# Designing a nanobody against a bacterial plasmid stabilization protein

The target is a bacterial plasmid stabilization protein: MILARTERFKKEFTRLPLSLKGRAEKQLALLLQNPAHPSLHVEKMRGYPDIWEGRIAEGYRFTFQITGTAYLLRRIGTHDILKRP

The starting nanobody, numbered sequentially along its chain: QVQLVESGGGLVQAGDSLRVSCAGSGFDFSLDSVGWFRQAPGKEREFVASILFESMKYYADSVRGRFTISRDNAESMMYLQMNSLKPEDTAVYYCAAANGISLDIVYRGGYDYWGQGTQVTVSS

Predicted starting complex, target first:
């Protein structure tokens, strides 16, 4: 599996609190290693076919799609991103 | 069209330090993976160091503690600071980049783009 990032994801990542950027990178690397890892809390989003959510930290989430051999990272930020994943 | 150009190689003595640089054009180094590899005469190309995302750094055991990889995305530059150089560090050093992140890319050299290489020679 390969991680790919949208331009929106890249911009939102740079806006994360500095203290959370390292943890975000760790969780994304963990998605590659073991998508079933309990700390990720990967779940399919209701009402949004083919979109999944995962957890960075308390109050922080990311969203992605699975496209063939890639995880396409869409959004990252506070829990509010789940309103428009 | 992506181009990567290394610079800063040269001849130094054992114990010296050297910094090699990689300049990218047609490529945004804020992309997913960048790394350094090296190839000595008669040997296979080997992993030296890489950065995943912005700050996750990986090093080969043979260089850990002596080499430091860094990147400057605003300037589209990547650097390898090489301290306490040894004759066995003599090689052509290549920078590499990819638009995706994979653990196999990091260790096995599956990068999309490669530079032409810069020679580093460490005399005893």
């Amino acid at each position: 599996m390969i991680l790919a990032r949208t331009e929106r994801f890249k911009k939102e990542f740079t806006r994360l609190p500095l203290s959370l950027k390292g943890r975000a990178e760790k969780q994304l690397a963990l998605l590659l290693q073991n998508p079933a890892h309990p700390s990720l809390h990967v779940e399919k989003m209701r009402g949004y076919p083919d979109i999944w959510e995962g957890r960075i930290a308390e109050g922080y989430r990311f969203t992605f799609q699975i496209t063939g051999t890639a995880y396409l990272l869409r959004r990252i930020g506070t829990h509010d991103i789940l309103k428009r994943p | 069209q992506v181009q990567l150009v290394e610079s800063g190689g040269g001849l130094v003595q054992a114990g010296d330090s050297l910094r090699v640089s990689c300049a990218g054009s047609g490529f945004d180094f804020s992309l997913d993976s960048v790394g350094w590899f090296r190839q000595a005469p008669g040997k296979e190309r080997e992993f030296v160091a890489s950065i995943l995302f912005e700050s996750m750094k990986y090093y080969a055991d043979s260089v850990r503690g002596r080499f430091t990889i860094s990147r400057d995305n605003a300037e589209s530059m990547m650097y390898l600071q090489m301290n306490s150089l040894k004759p066995e560090d003599t090689a052509v050093y290549y920078c590499a980049a990819a638009n995706g992140i994979s653990l196999d890319i990091v260790y096995r050299g599956g990068y999309d783009y490669w530079g032409q290489g810069t020679q580093v020679t460490v005399s005893s």

All structures and outcomes here are predictions from a structural model, plausible but unconfirmed by experiment.

## 1. Gly100Val, Ile101Val, Val106Ser

Q: What do Gly100Val, Ile101Val and Val106Ser do in the binder's CDR3?

A: They are predicted to stabilize the complex, and this mutant becomes the current lead. Gly100 only grazes target Ile2 and Leu3, whereas Val100 rests against Ile2 and Ala4. Val101 keeps the backbone-to-backbone hydrogen bond with target Leu3 and adds packing there. Position 106 has no lasting contact either way. A closer hydrophobic fit along this target strand probably helps, though no substitution is isolated.

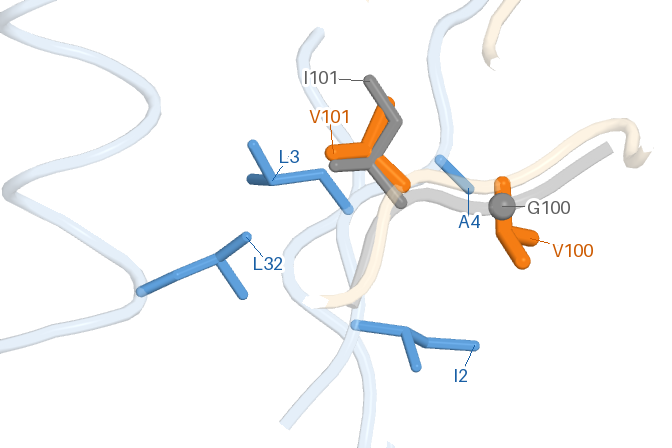
Ile101Val and Gly100Val, with old side chains gray, new ones orange, and target Ile2, Leu3, Ala4 and Leu32 blue. The close-ups each come from a single predicted structure, whose polar contacts are dashed; the text counts only contacts that most of the models share.

## 2. Phe29Ser, Ser30Asp, Met56Leu

Q: What follows from Phe29Ser and Ser30Asp in CDR1, with Met56Leu in CDR2?

A: The complex is predicted to be stabilized, so all three carry forward. Phe29 has no steady partner and Ser30 only brushes target Arg5. Their replacements both hydrogen-bond to target Lys10, Asp30 through a backbone bond. Leu56 gives up methionine's contact with target Ala29, but stays against Glu25 and adds a backbone hydrogen bond to it. Polar residues plausibly suit the charged lysine, but the credit is shared.

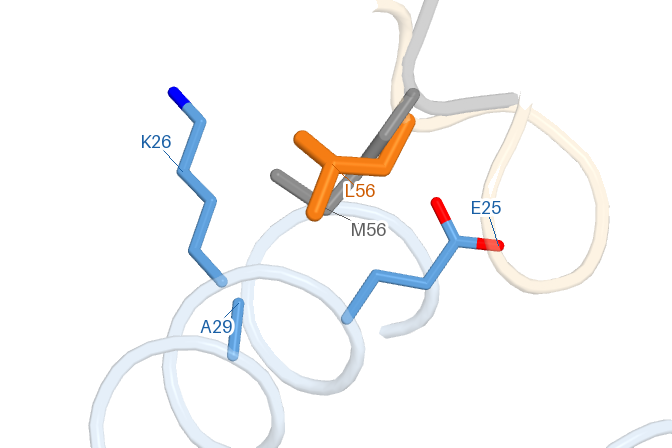
Met56Leu beside target Glu25, Lys26 and Ala29.

## 3. Ser29Phe, Val100Gly, Val101Ile

Q: What if Ser29Phe, Val100Gly and Val101Ile restore three starting residues?

A: This is predicted to destabilize the complex, and the current lead stays. Position 29 loses its hydrogen bond to target Lys10, and positions 100 and 101 lose their packing against Ile2 and Leu3, although the backbone bond survives. A new contact between binder Leu56 and target Lys26 apparently does not compensate.

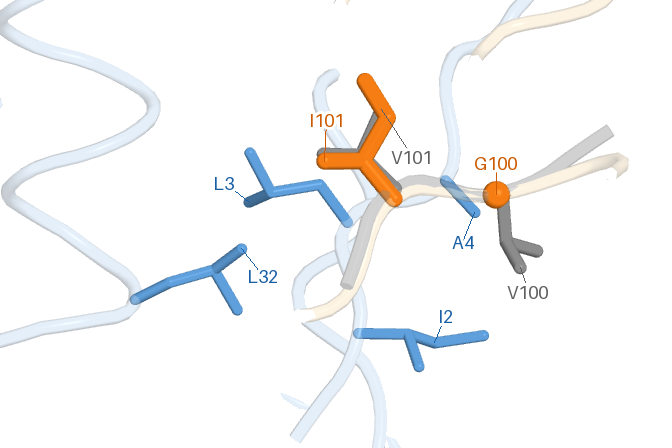
Val101Ile and Val100Gly beside target Ile2, Leu3, Ala4 and Leu32.

## 4. Ser29Arg, Asp32Gln, Glu54Ser

Q: How does the binder respond to Ser29Arg and Asp32Gln in CDR1, plus Glu54Ser in CDR2?

A: The mutant is predicted to destabilize the complex greatly and is dropped. In the current lead, Ser29 bonds to target Lys10, Asp32 forms salt bridges with Arg5 and Lys10, and Glu54 lies against Phe13. The mutant cannot be placed reliably, so its contacts are unknown. Removing acids and adding arginine may be a poor match for these positive target residues.

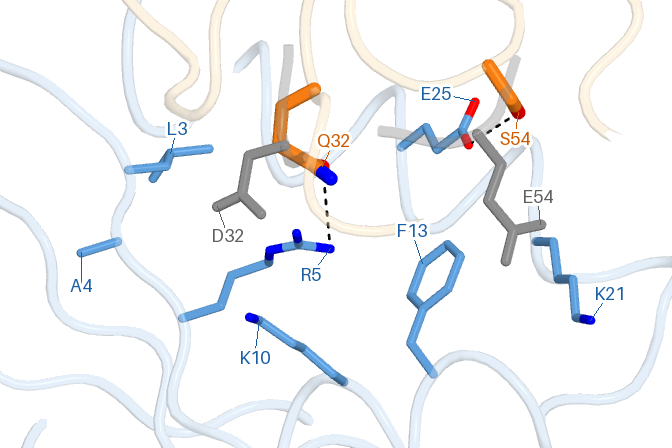
Glu54Ser and Asp32Gln near target Arg5, Lys10, Phe13, Lys21 and Glu25.

## 5. Val101Glu

Q: What does Val101Glu do alone?

A: It is predicted to destabilize the complex severely, so valine stays. Val101 pairs its backbone with target Leu3 and nestles against that residue, while the glutamate mutant has no dependable binding position. The likely cost is putting a charge against a hydrophobic surface.

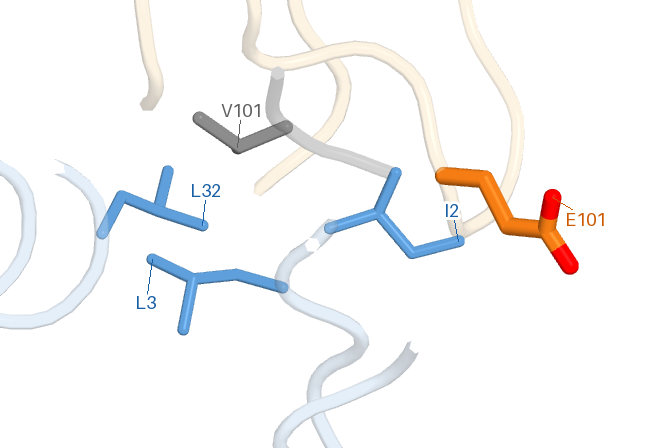
Val101Glu, overlaid on the earlier design's pose, with target Ile2, Leu3 and Leu32.

## 6. Asp32Val, Leu56Phe, Ser102Pro

Q: What about Asp32Val, Leu56Phe and Ser102Pro, one in each CDR?

A: Strong destabilization is predicted, and none is kept. Valine cannot make Asp32's salt bridges, phenylalanine adds bulk where Leu56 meets target Glu25, and proline constrains the backbone where Ser102 skims target Met1, Ile2 and Leu32. With no trustworthy arrangement to inspect, any of these could be responsible.

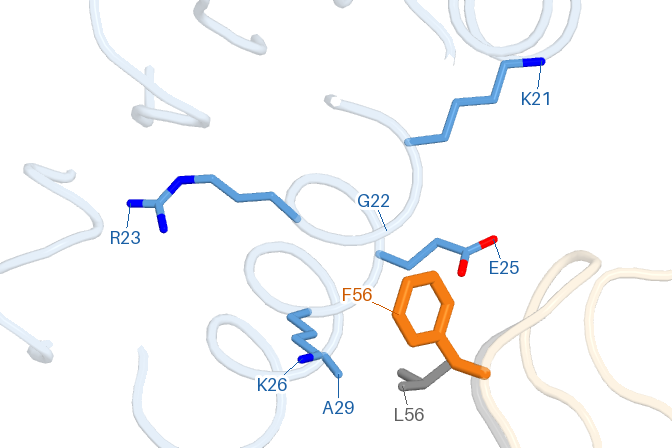
Leu56Phe, overlaid on the earlier design's pose, near target Lys21, Glu25, Lys26 and Ala29.

## 7. Asp32Pro, Ser55Pro, Leu56Phe

Q: Where do Asp32Pro, Ser55Pro and Leu56Phe take the design?

A: Together they are predicted to destabilize the complex sharply, leaving the current lead in place. No convincing placement emerges. The charge at binder position 32 is again removed, and Ser55, which hydrogen-bonds to target Glu25, loses both its hydroxyl and its backbone NH. These likely costs cannot be separated from the effect of Phe56.

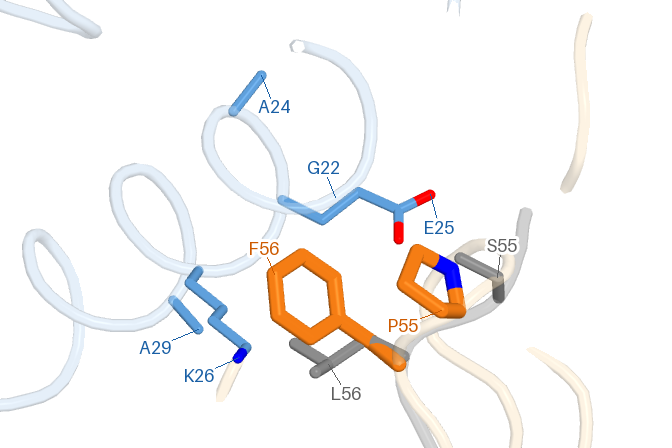
Leu56Phe and Ser55Pro, overlaid on the earlier design's pose, near target Gly22, Glu25, Lys26 and Ala29.

## 8. Leu56Asn

Q: What happens with Leu56Asn, a polar residue of similar size?

A: This single substitution is predicted to destabilize the complex greatly, and leucine remains. Leu56 lies against target Glu25 and makes a backbone hydrogen bond to it, but the mutant's position is uncertain. Methionine and leucine both sit on this helix, which suggests that it needs a nonpolar partner here.

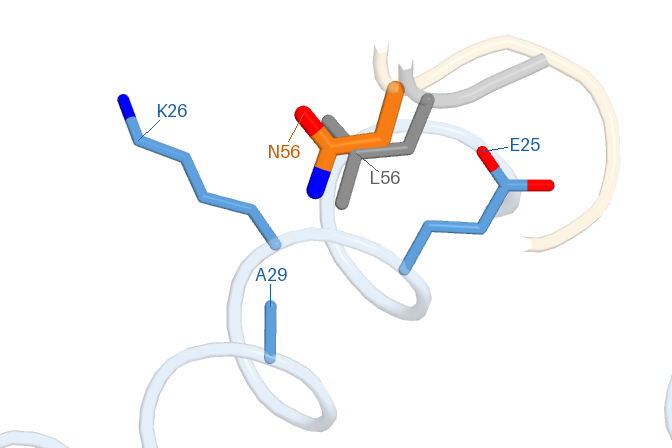
Leu56Asn beside target Glu25, Lys26 and Ala29.

## 9. Asp30Glu, Asp32Val, Val101Phe

Q: How do Asp30Glu, Asp32Val and Val101Phe fare?

A: They are predicted to destabilize the complex heavily and are set aside. The binder cannot be located with confidence, so the fate of position 30's backbone bond to target Lys10 is unknown. Val32 cannot form salt bridges, and Phe101 may be too large for valine's place against target Leu3.

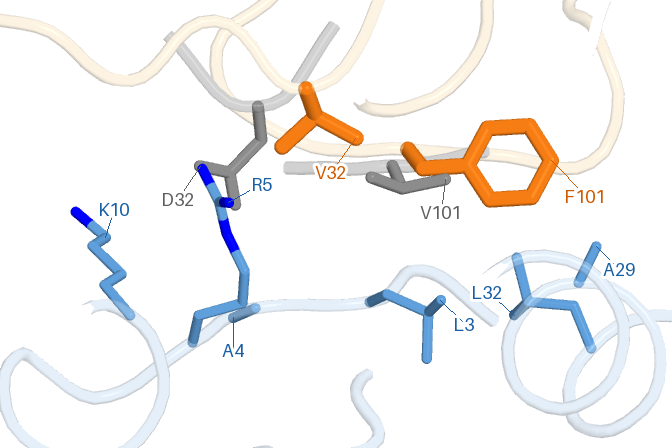
Val101Phe and Asp32Val near target Leu3, Arg5, Lys10 and Leu32.

## 10. Asp32Gln, Glu54Leu, Leu103Asp

Q: What comes of Asp32Gln, Glu54Leu and Leu103Asp?

A: The prediction is a destabilized complex, so the current lead stands. Gln32 touches and hydrogen-bonds to target Arg5, but the salt bridges are gone. Leu54 keeps the backbone bond to target Glu25 and leaves Phe13. Asp103 trades packing against target Ala29, Leu32 and Gln33 for a backbone bond with Met1.

Elsewhere, binder Ser29 releases target Lys10 and binder Phe53 leaves Arg5, while binder Leu56 gains Lys26. The losses seem to outweigh the gains. Gln32 is compatible with a defined complex here, so it probably does not explain mutant 4 by itself.

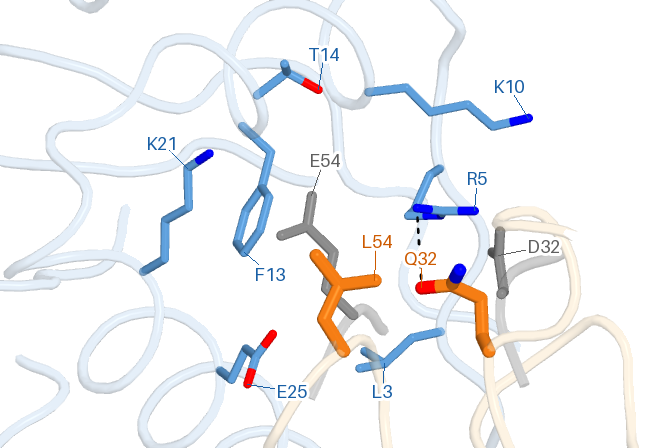
Glu54Leu and Asp32Gln near target Arg5, Lys10, Phe13, Lys21 and Glu25.

## 11. Ser55Lys

Q: What does Ser55Lys do beside the target's acidic Glu25?

A: It is predicted to destabilize the complex, and serine is retained. The backbone hydrogen bond to Glu25 persists, but serine's side-chain bond disappears and lysine forms no salt bridge in return. A short hydroxyl apparently fits this spot better than an opposite charge on a long arm.

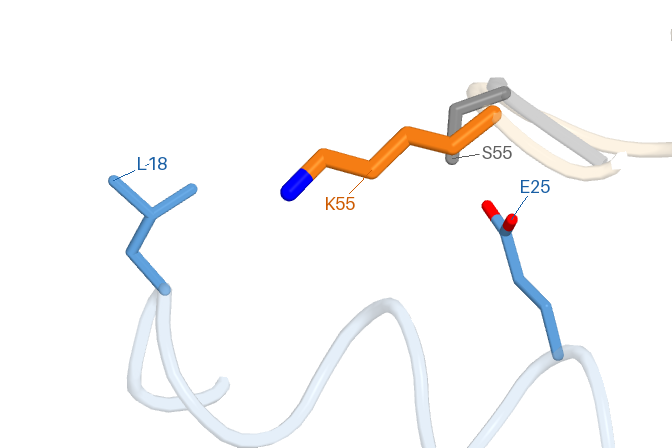
Ser55Lys with target Leu18 and Glu25.

## 12. Gly110Phe

Q: What is the effect of Gly110Phe, further along CDR3?

A: It is predicted to stabilize the complex and joins the current lead. Neither residue makes lasting contact with the target, so contacts do not explain the gain. An effect on loop shape is one possibility.

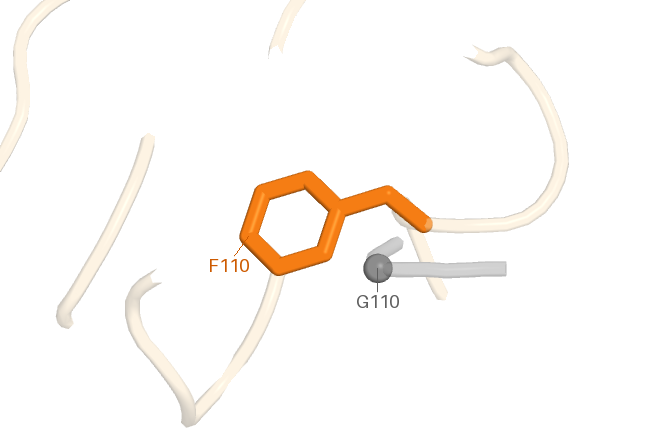
Gly110Phe, with no target residue close enough to draw.

## 13. Leu31Pro

Q: How does CDR1 respond to Leu31Pro?

A: Predicted stability is about the same, and the current lead keeps leucine. Leu31 only just reaches target Arg5 and Pro31 has no steady contact, so there is probably little at the interface to lose.

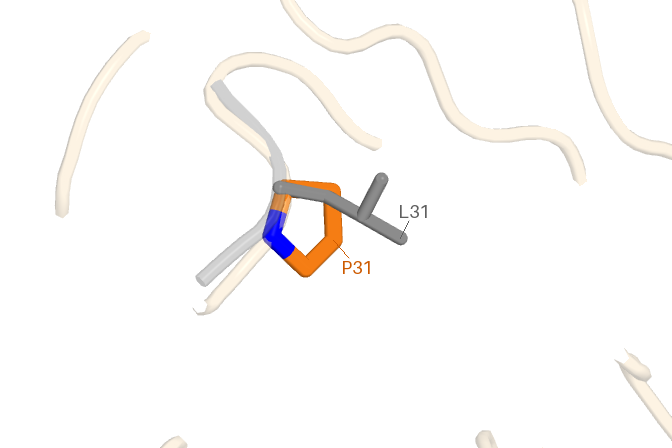
Leu31Pro, with no target residue near enough to show.

## 14. Val100Phe

Q: What changes with the larger side chain of Val100Phe?

A: Predicted stability hardly moves, and valine stays. Both residues lean on target Ile2. The site seems to accept a bigger hydrophobic group without rewarding it.

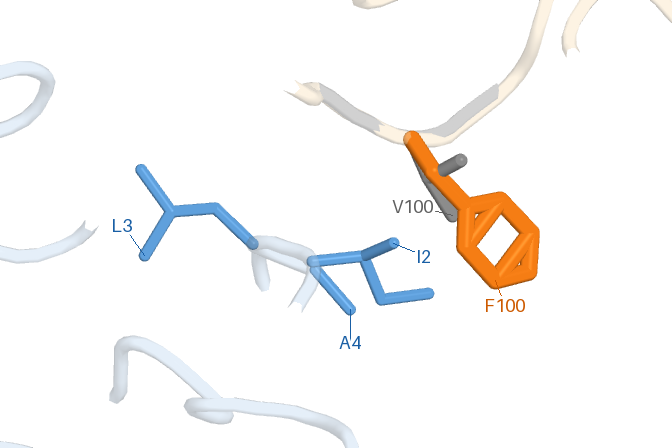
Val100Phe beside target Ile2, Leu3 and Ala4.

## 15. Ser33Thr, Ile105Phe

Q: What results from Ser33Thr in CDR1 with Ile105Phe in CDR3?

A: The pair is predicted to stabilize the complex, and both are kept. Neither position steadily touches the target before or after. The contacts offer no explanation, and the two contributions cannot be told apart.

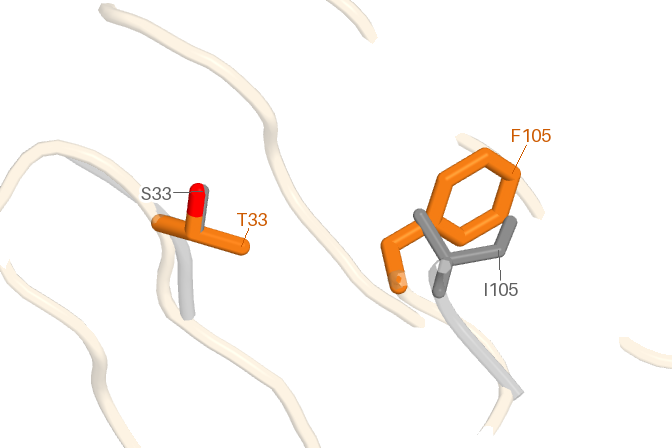
Ser33Thr and Ile105Phe, with no target residue close enough to draw.

## 16. Phe53Ala

Q: What does Phe53Ala do in CDR2?

A: It is predicted to destabilize the complex greatly, so phenylalanine stays. The ring fits against target Leu3, Arg5, Glu25 and Leu28, whereas alanine merely grazes Arg5 and Glu25. Binder Glu54 also switches its salt bridge from target Lys21 to Arg5 and no longer sits close to the like charge of Glu25. Losing the ring's packing between strand and helix is the probable cause.

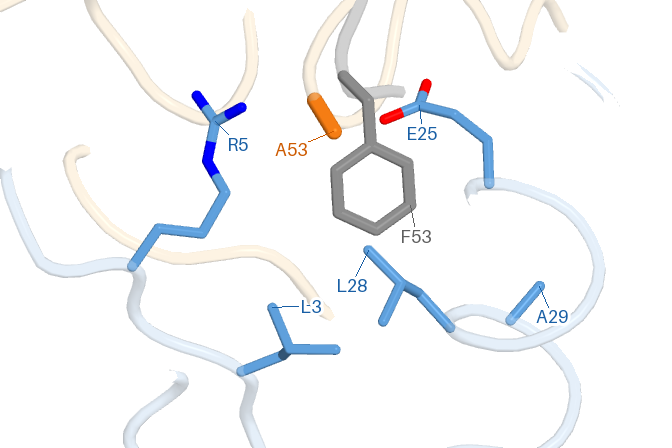
Phe53Ala with target Leu3, Arg5, Glu25, Leu28 and Ala29.

## The resulting design

The best design overall is mutant 15: QVQLVESGGGLVQAGDSLRVSCAGSGFDSDLDTVGWFRQAPGKEREFVASILFESLKYYADSVRGRFTISRDNAESMMYLQMNSLKPEDTAVYYCAAANVVSLDFSYRGFYDYWGQGTQVTVSS

It combines Phe29Ser, Ser30Asp, Ser33Thr, Met56Leu, Gly100Val, Ile101Val, Ile105Phe, Val106Ser and Gly110Phe. Its complex is predicted to be far more stable than the starting one, and its interface is modelled with confidence.

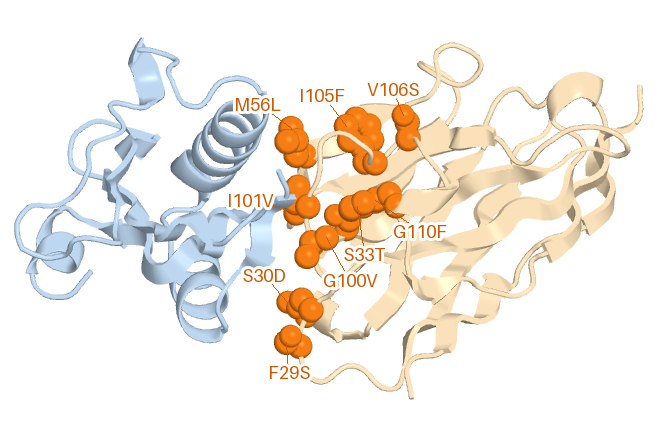
The whole final complex, with the target pale blue, the binder pale orange, and side chains that differ from the start as orange spheres.

## What this target wants from a binder

Along the target's Ile2 to Ala4 strand, the predictions favor hydrophobic CDR3 residues: valine or phenylalanine at 100, and valine at 101, whose backbone pairs with Leu3. Binder Leu103 covers target Leu32 and Gln33 nearby.

Around target Glu25, they favor a large nonpolar side chain like Phe53, a small hydrogen-bonding Ser55 and an aliphatic Leu56, each supported by a single substitution. Binder Glu54 reaches target Phe13 and Lys21. Facing target Arg5 and Lys10, they favor a polar, acidic CDR1 with Ser29, Asp30 and Asp32, though that evidence comes from combined substitutions. Phe110 and the Thr33 and Phe105 pair are also favored, without steady target contact.

The predictions argue against glutamate at 101, asparagine at 56, lysine at 55 and trimming Phe53 to alanine, and, less directly, against removing the negative charge at 32.